User: A tryptophan sits in a strand at the very start of my target, a type II toxin-antitoxin system PemK/MazF family toxin from Microbispora. How does a 90-residue minibinder engage the surface around it?

Target: MWWADVPYEDGPGHKVRPCVVLRTHRGGAEVLKITSQDRSDRSDHVEIPTRTWDPDADHNSFLDLTGPVRVPVSDFQDRAGTLDARVWRQVCRLHEITPN

Starting binder: SLLSPAEALREAERILDEVSGMSAEEIAEFAERPSMQRRLSRLAEAAVQSEELMNKIEKILAKLEGQPDVQLNFLIHFDKAEKAKKAAQQ

Computed backbone of the complex, before any changes:
Amino acid sequence: MWWADVPYEDGPGHKVRPCVVLRTHRGGAEVLKITSQDRSDRSDHVEIPTRTWDPDADHNSFLDLTGPVRVPVSDFQDRAGTLDARVWRQVCRLHEITPN
Amino acid sequence: SLLSPAEALREAERILDEVSGMSAEEIAEFAERPSMQRRLSRLAEAAVQSEELMNKIEKILAKLEGQPDVQLNFLIHFDKAEKAKKAAQQ
Repeated sequence: MWWADVPYEDGPGHKVRPCVVLRTHRGGAEVLKITSQDRSDRSDHVEIPTRTWDPDADHNSFLDLTGPVRVPVSDFQDRAGTLDARVWRQVCRLHEITPN
Repeated sequence: SLLSPAEALREAERILDEVSGMSAEEIAEFAERPSMQRRLSRLAEAAVQSEELMNKIEKILAKLEGQPDVQLNFLIHFDKAEKAKKAAQQ
């Protein structure tokens, strides 16, 4: 998981937020967005623990499993942490990534 | 800290040989090692100046498909080295 400057889903502009990297290429990567908004009612989101990588968090976050976005290398900031292996395998199945 | 082009190419060949002999589980464990991340990042400056080296590194990264954080870490170091080279030429 990485902090990166990611475009807003429904409008102009972008915001620094945590994301999961799917695929890389020379110049950038495709990522999935993480939101602090409660998405427990959605089947295309999965709840992930947040305090392991954001010590100021007071609740869990949700990984949007769909709608990957492209982020240039220069827009990545710090590594936030490691995604739980169970969630990563789910992401790999959905996006057809060899998990290694 | 700085590798000559020949030293960098030999190190890339060693890394490629190591990962080519590993199972998926071994690659995941290997990719989590800080020493592996340092070995790859040391190659970034040399890779800016050598397409042969960059081609070898890309083969290594292809073996690490399930480890995109490691791939991205290398690409960040490469981008910084490329920008530093351009700044030195001004």

Expert: Mainly through its fifth helix, which lies across the target's Trp2, Val21, Thr24, Val73 and Phe76. Acidic binder residues pair with the target's Arg26 and Arg79. Every structure and binding effect here comes from computation, not experiment. Each mutant is compared with the parent, the best design so far.

User: What does L72F/L75F do? Binder Leu72 rests against target Trp2 and Phe76, and Leu75 against Thr24 and Arg26.

Expert: The predicted effect is strongly negative, with no reliable bound arrangement. Two aromatic rings may be too bulky here, though either could be responsible.

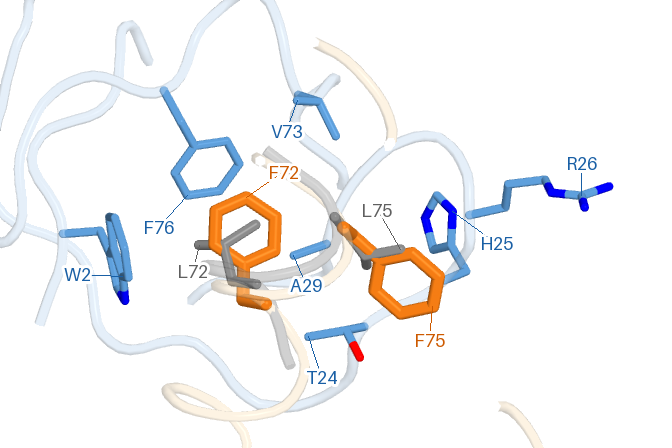
L72F/L75F near target Trp2, Thr24 and Phe76, with old side chains gray, new ones orange and target residues blue. These views use one predicted model apiece and draw its polar contacts as dashes; the text follows the consensus of the predictions, so the two can differ.

User: And I27G/F30Y/S35E? Binder Ile27 grazes target Asn100; the other two make no lasting contact.

Expert: This has a positive predicted effect and becomes the parent. None of the new residues steadily touches the target, but binder Ala24, Glu25 and Glu32 now reach target Trp88, Thr82 and Arg79, while binder Asp69 loses its salt bridge to Arg79. The second helix may settle differently.

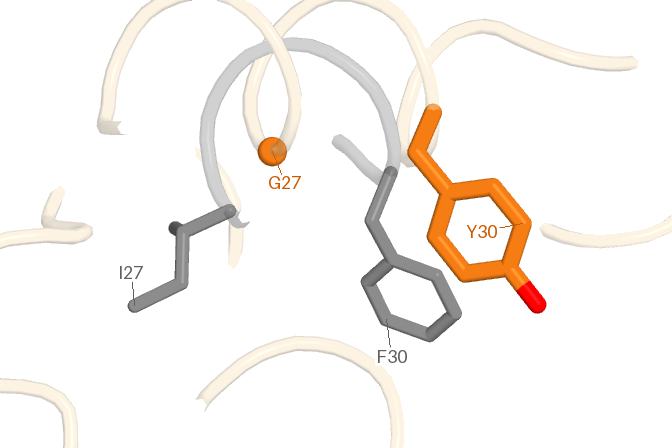
I27G/F30Y, with the old binder overlaid on the new pose and no target residue near enough to draw.

User: Next is E32R/L72I. Binder Glu32 lies against target Arg79, and Leu72 against Trp2 and Phe76.

Expert: The prediction is negative. Arg32 puts positive charge beside target Arg79, and Ile72 trades Phe76 for Val21. Repulsion or altered packing could each explain it.

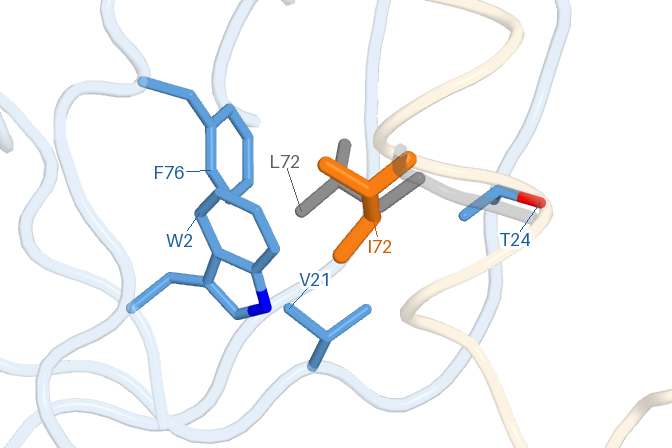
L72I among target Trp2, Val21, Thr24 and Phe76.

User: What about E32S alone, at that same contact with target Arg79?

Expert: The predicted effect is neutral, so the parent stays. Ser32 loses the contact, but binder Asp69 regains its salt bridge to Arg79, perhaps compensating.

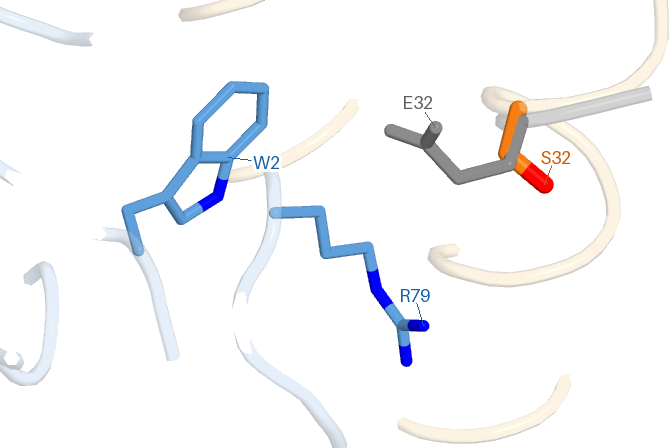
E32S near target Trp2 and Arg79.

User: E58R changes a binder glutamate that forms a salt bridge with target Arg26.

Expert: Its predicted effect is positive, and it is carried forward. Arg58 lies along target His25 and Arg26, binder Phe78 also reaches Arg26, and binder Glu32 forms a salt bridge with Arg79. The added packing may outweigh the lost charge pair.

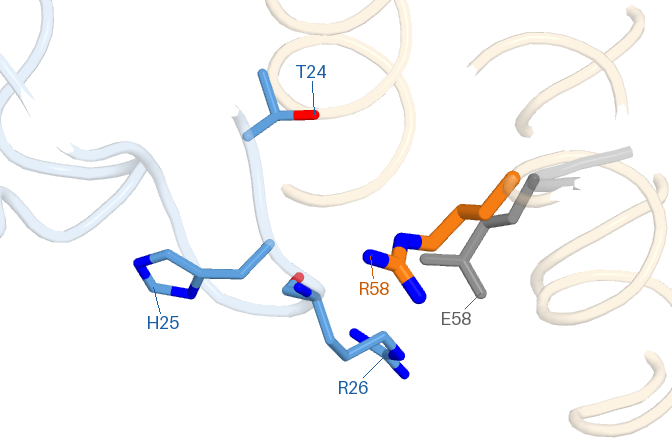
E58R beside target Thr24, His25 and Arg26.

User: How about I76Y? Binder Ile76 contacts target Trp2 and Val73.

Expert: A large negative effect is predicted. Tyr76 loses Trp2 and only brushes Val73. The long ring probably cannot fit where the compact, branched isoleucine sits.

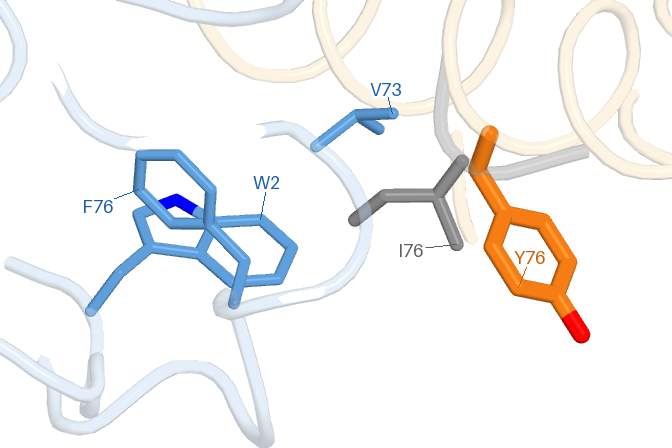
I76Y near target Trp2, Val73 and Phe76.

User: In L75E/F78Y, binder Leu75 starts against target Thr24, and Phe78 against Arg26.

Expert: The predicted effect is sharply negative, and no dependable pose emerges. Burying a charge in place of leucine is a plausible cost, but the tyrosine could contribute.

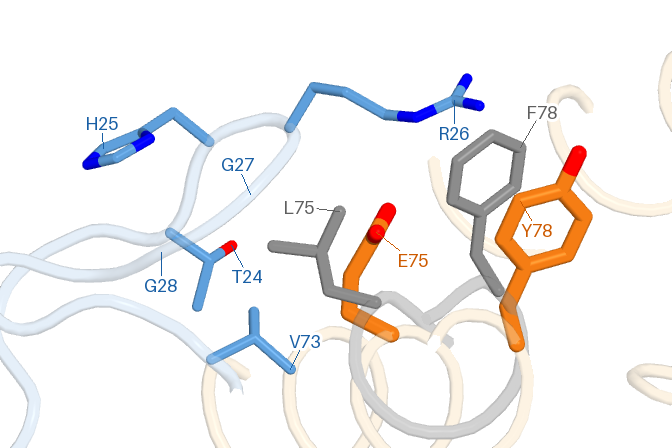
L75E/F78Y near target Thr24, Arg26 and Val73.

User: And E51Q/R58W/D79S? Binder Glu51 pairs with target Arg26, Arg58 touches His25 and Arg26, and Asp79 touches Val73.

Expert: Together they have a strongly negative predicted effect. Gln51 loses the salt bridge, Trp58 extends to target Thr24, and Ser79 keeps Val73. Binder Glu65 and Gly66 lose hydrogen bonds to target Thr98 and Trp88, suggesting a wider shift that no one replacement can be blamed for.

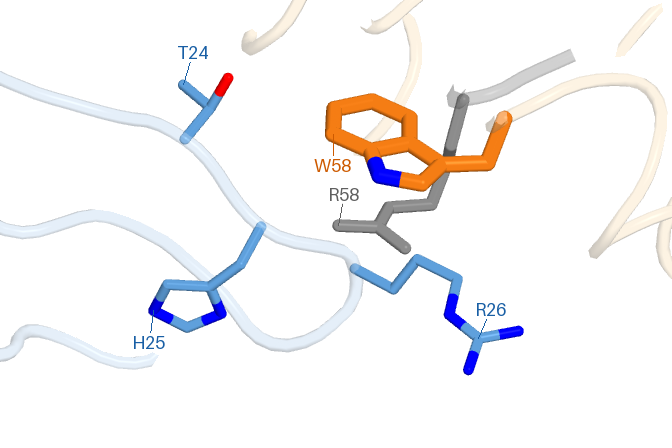
R58W beside target Thr24, His25 and Arg26.

User: M54Q/N73V changes binder Met54, against target Arg26, and Asn73, against Trp2.

Expert: Here the predicted effect is negative. Gln54 hydrogen-bonds to Arg26 and Val73 of the binder still meets Trp2, but binder Gln67 and Phe78 lose contact with target Asn100 and Arg26. Those losses may outweigh the new bond.

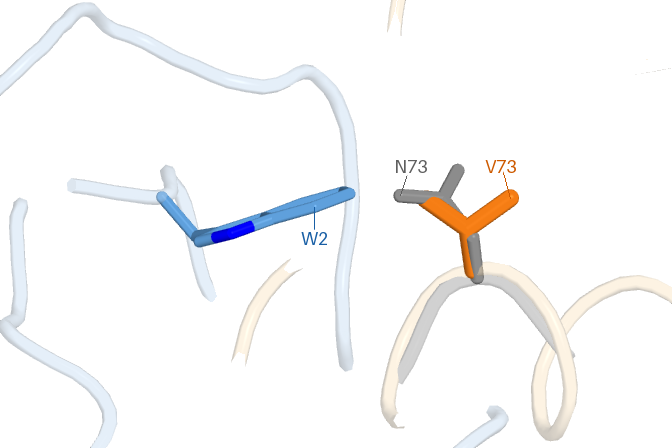
N73V beside target Trp2.

User: What of D69K/L75S/E82Y? Binder Asp69 bonds to target Trp2 and Arg79, Leu75 meets Thr24, and Glu82 skims Arg26.

Expert: The prediction is heavily negative, with no trustworthy docking. Lysine reverses the charge facing Arg79 and serine removes hydrophobic bulk, both plausible but unseparated causes.

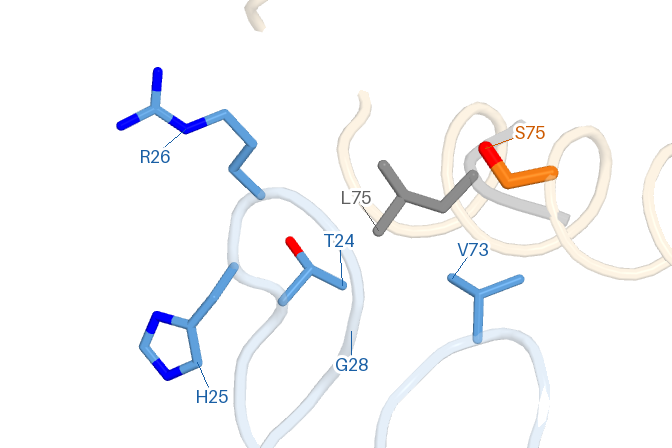
L75S near target Thr24, Arg26 and Val73.

User: Then A31M/E32D. Binder Ala31 has no stable target contact, and Glu32 pairs with target Arg79.

Expert: A positive predicted effect makes this the new parent. Asp32 keeps the salt bridge, and Met31 stays off the target. Binder Ala24 and Pro68 pick up target Trp88 and Leu22, though binder Glu51 loses its pairing with Arg26 and Arg58 leaves His25. A small repositioning seems likely, from either replacement or both.

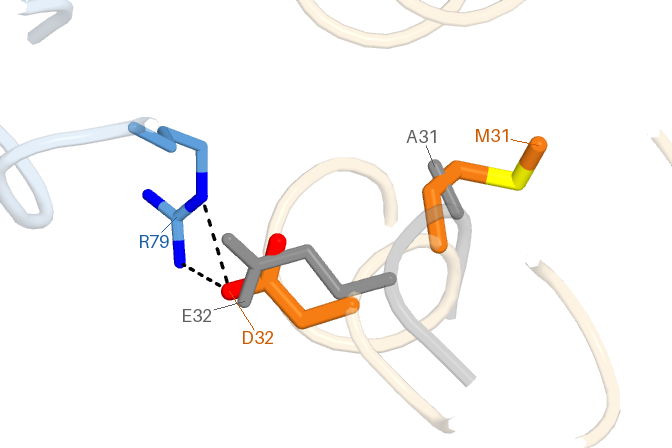
A31M/E32D near target Arg79.

User: Does N55Q matter? Binder Asn55 only grazes target Arg26.

Expert: Essentially no effect is predicted, and it is not kept. Gln55 makes no lasting contact, so that light touch probably contributes little.

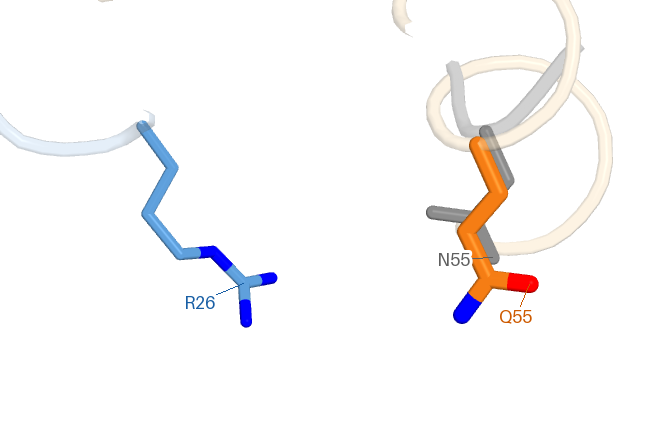
N55Q near target Arg26.

User: And A28N/Q67E, where binder Ala28 touches target Arg79 and Gln67 touches Asn100?

Expert: The predicted effect is neutral, leaving the parent in place. Both contacts persist, with added hydrogen bonds from Asn28 to target Thr82 and from Glu67 to Asn100. Such bonds may merely replace bonds to water.

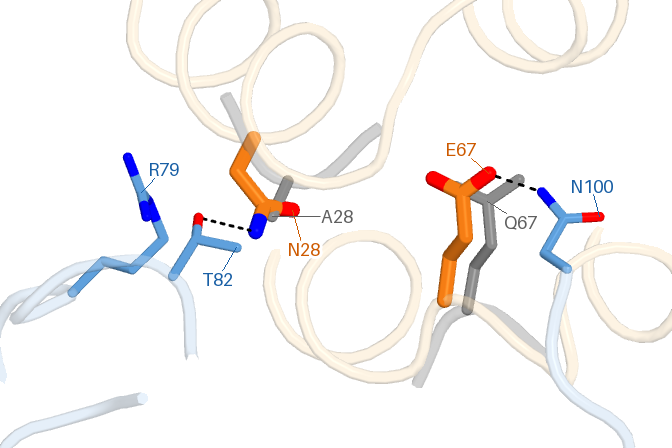
A28N/Q67E near target Arg79, Thr82 and Asn100.

User: Consider G66I/P68D. Binder Gly66 lightly touches target Trp88 and Thr98 through Asn100, while Pro68 nestles against Val21, Leu22 and Trp88.

Expert: The predicted effect is very negative. Ile66 meets Asn100, but Asp68 has no steady partner. A carboxylate probably suits proline's hydrophobic patch poorly, and isoleucine may also strain the binder's loop.

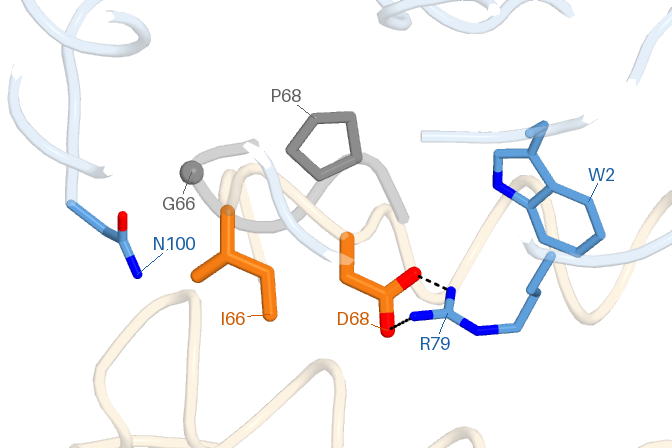
G66I/P68D near target Trp2, Arg79 and Asn100, with the old binder overlaid on the new pose.

User: What about A28W/D79A? Binder Ala28 contacts target Arg79, and binder Asp79 contacts target Val73.

Expert: It comes out negative in the prediction. Trp28 spreads over target Arg79, Gly81 and Thr82, and Ala79 retains Val73. These broader contacts do not explain the decline.

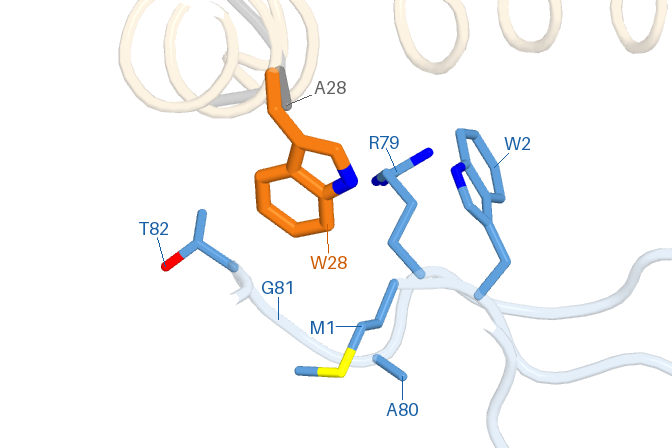
A28W beside target Arg79, Gly81 and Thr82.

User: L75M changes only the binder leucine against target Thr24.

Expert: That has a negative predicted effect. Met75 keeps Thr24 and reaches target Gly28, while binder Ala24 loses Trp88. Leucine's branched shape seems to matter beyond hydrophobicity.

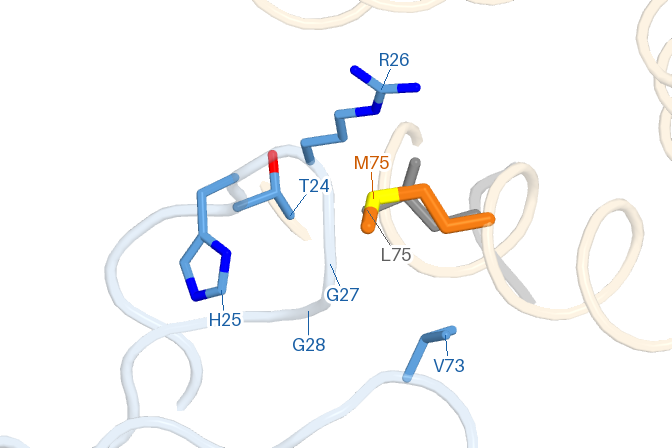
L75M near target Thr24, Arg26 and Gly28.

User: And M22S/P68W? Binder Met22 makes a backbone hydrogen bond with target Asn100, and Pro68 meets Val21, Leu22 and Trp88.

Expert: The effect is predicted to be strongly negative. Ser22 hardly reaches Asn100. Trp68 lies along target Val21 through Thr24 and bonds to the Leu22 backbone, but leaves Trp88. Losing proline's compact fit or the Asn100 bond could be responsible.

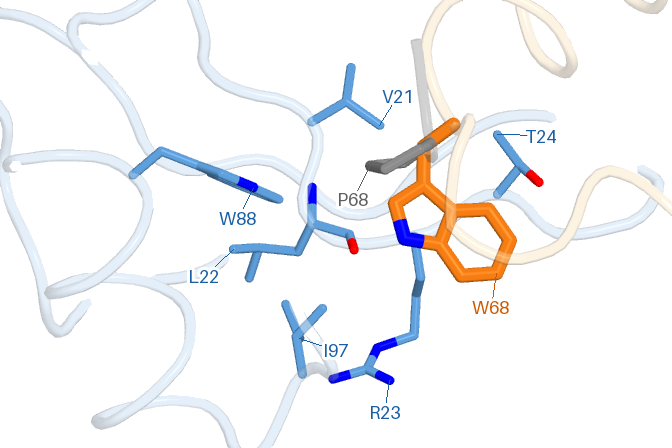
P68W near target Val21, Leu22, Thr24 and Trp88.

User: What does G66Q do to the binder glycine that brushes target Trp88 and the chain's end?

Expert: Negative is the predicted direction. Gln66 rests on target Thr98 and Asn100 but no longer touches Trp88 or Pro99. The loop may need glycine's small size or backbone freedom.

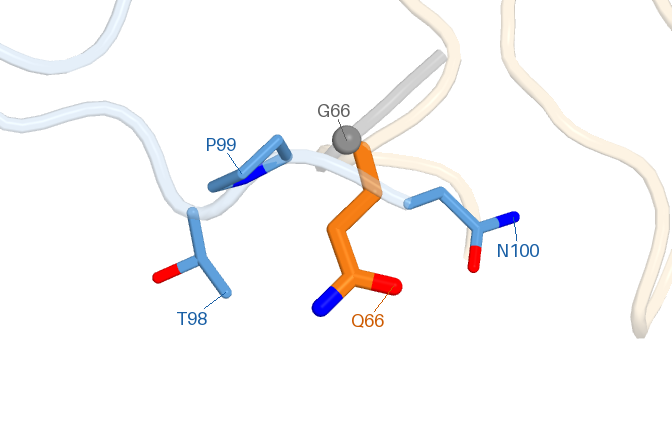
G66Q beside target Thr98, Pro99 and Asn100.

User: In D32E/R58E/N73H, binder Asp32 pairs with target Arg79, Arg58 sits near the like-charged Arg26, and Asn73 touches Trp2.

Expert: The predicted effect is neutral, so the parent stands. Glu32 and Glu58 form salt bridges with Arg79 and Arg26, and His73 stays on Trp2, while binder Ala24 loses Trp88. Gains and losses may cancel, and arginine's earlier advantage at 58 may depend on context.

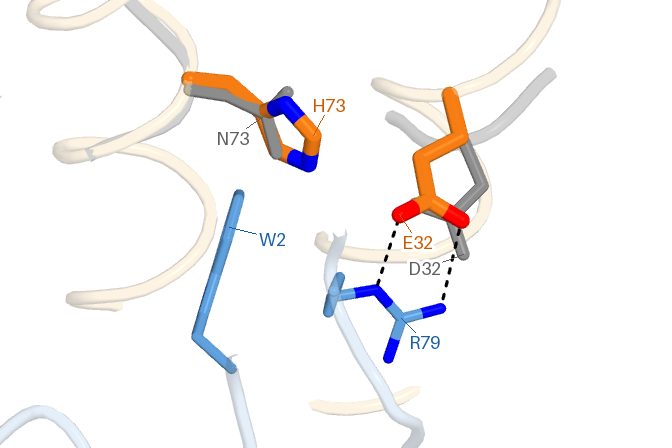
D32E/N73H near target Trp2 and Arg79.

User: Which design is best overall?

Expert: The one carrying I27G/F30Y/A31M/E32D/S35E/E58R. Its predicted effect relative to the start is strongly positive, and its modelled interface is confident.

Final binder: SLLSPAEALREAERILDEVSGMSAEEGAEYMDRPEMQRRLSRLAEAAVQSEELMNKIRKILAKLEGQPDVQLNFLIHFDKAEKAKKAAQQ

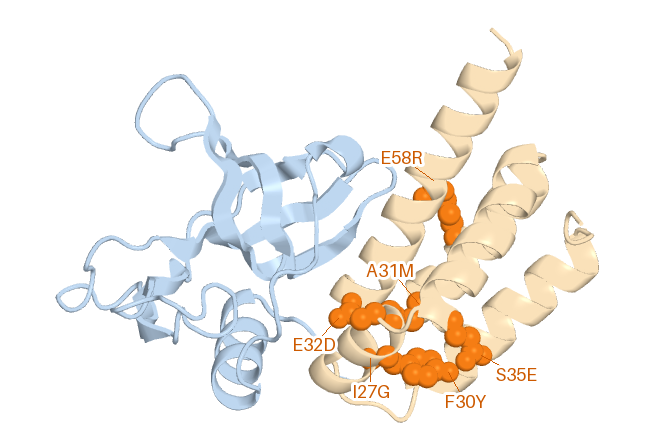
The final complex, with the target pale blue, the binder pale orange and side chains that differ from the start as orange spheres.

User: So what does this target want from a binder?

Expert: The predictions favor compact hydrophobic side chains along the binder's fifth helix: Pro68 against target Val21, Leu22 and Trp88, Leu72 and Ile76 against Trp2 and Phe76, and Leu75 against Thr24. Binder Asp69 and Gln71 add hydrogen bonds to Trp2 and Thr24, and Gly66 suits the preceding loop. The evidence is most direct at 66, 75 and 76, each changed alone.

The edges are more forgiving. An acid at binder position 32 complements target Arg79, although serine is tolerated, and the best design has arginine at 58 despite nearby target Arg26. The predictions argue against aromatic bulk or charge at the hydrophobic positions, and against positive charge facing Arg79, though much of that evidence comes from combined replacements. Extra contacts alone do not reliably improve predicted binding.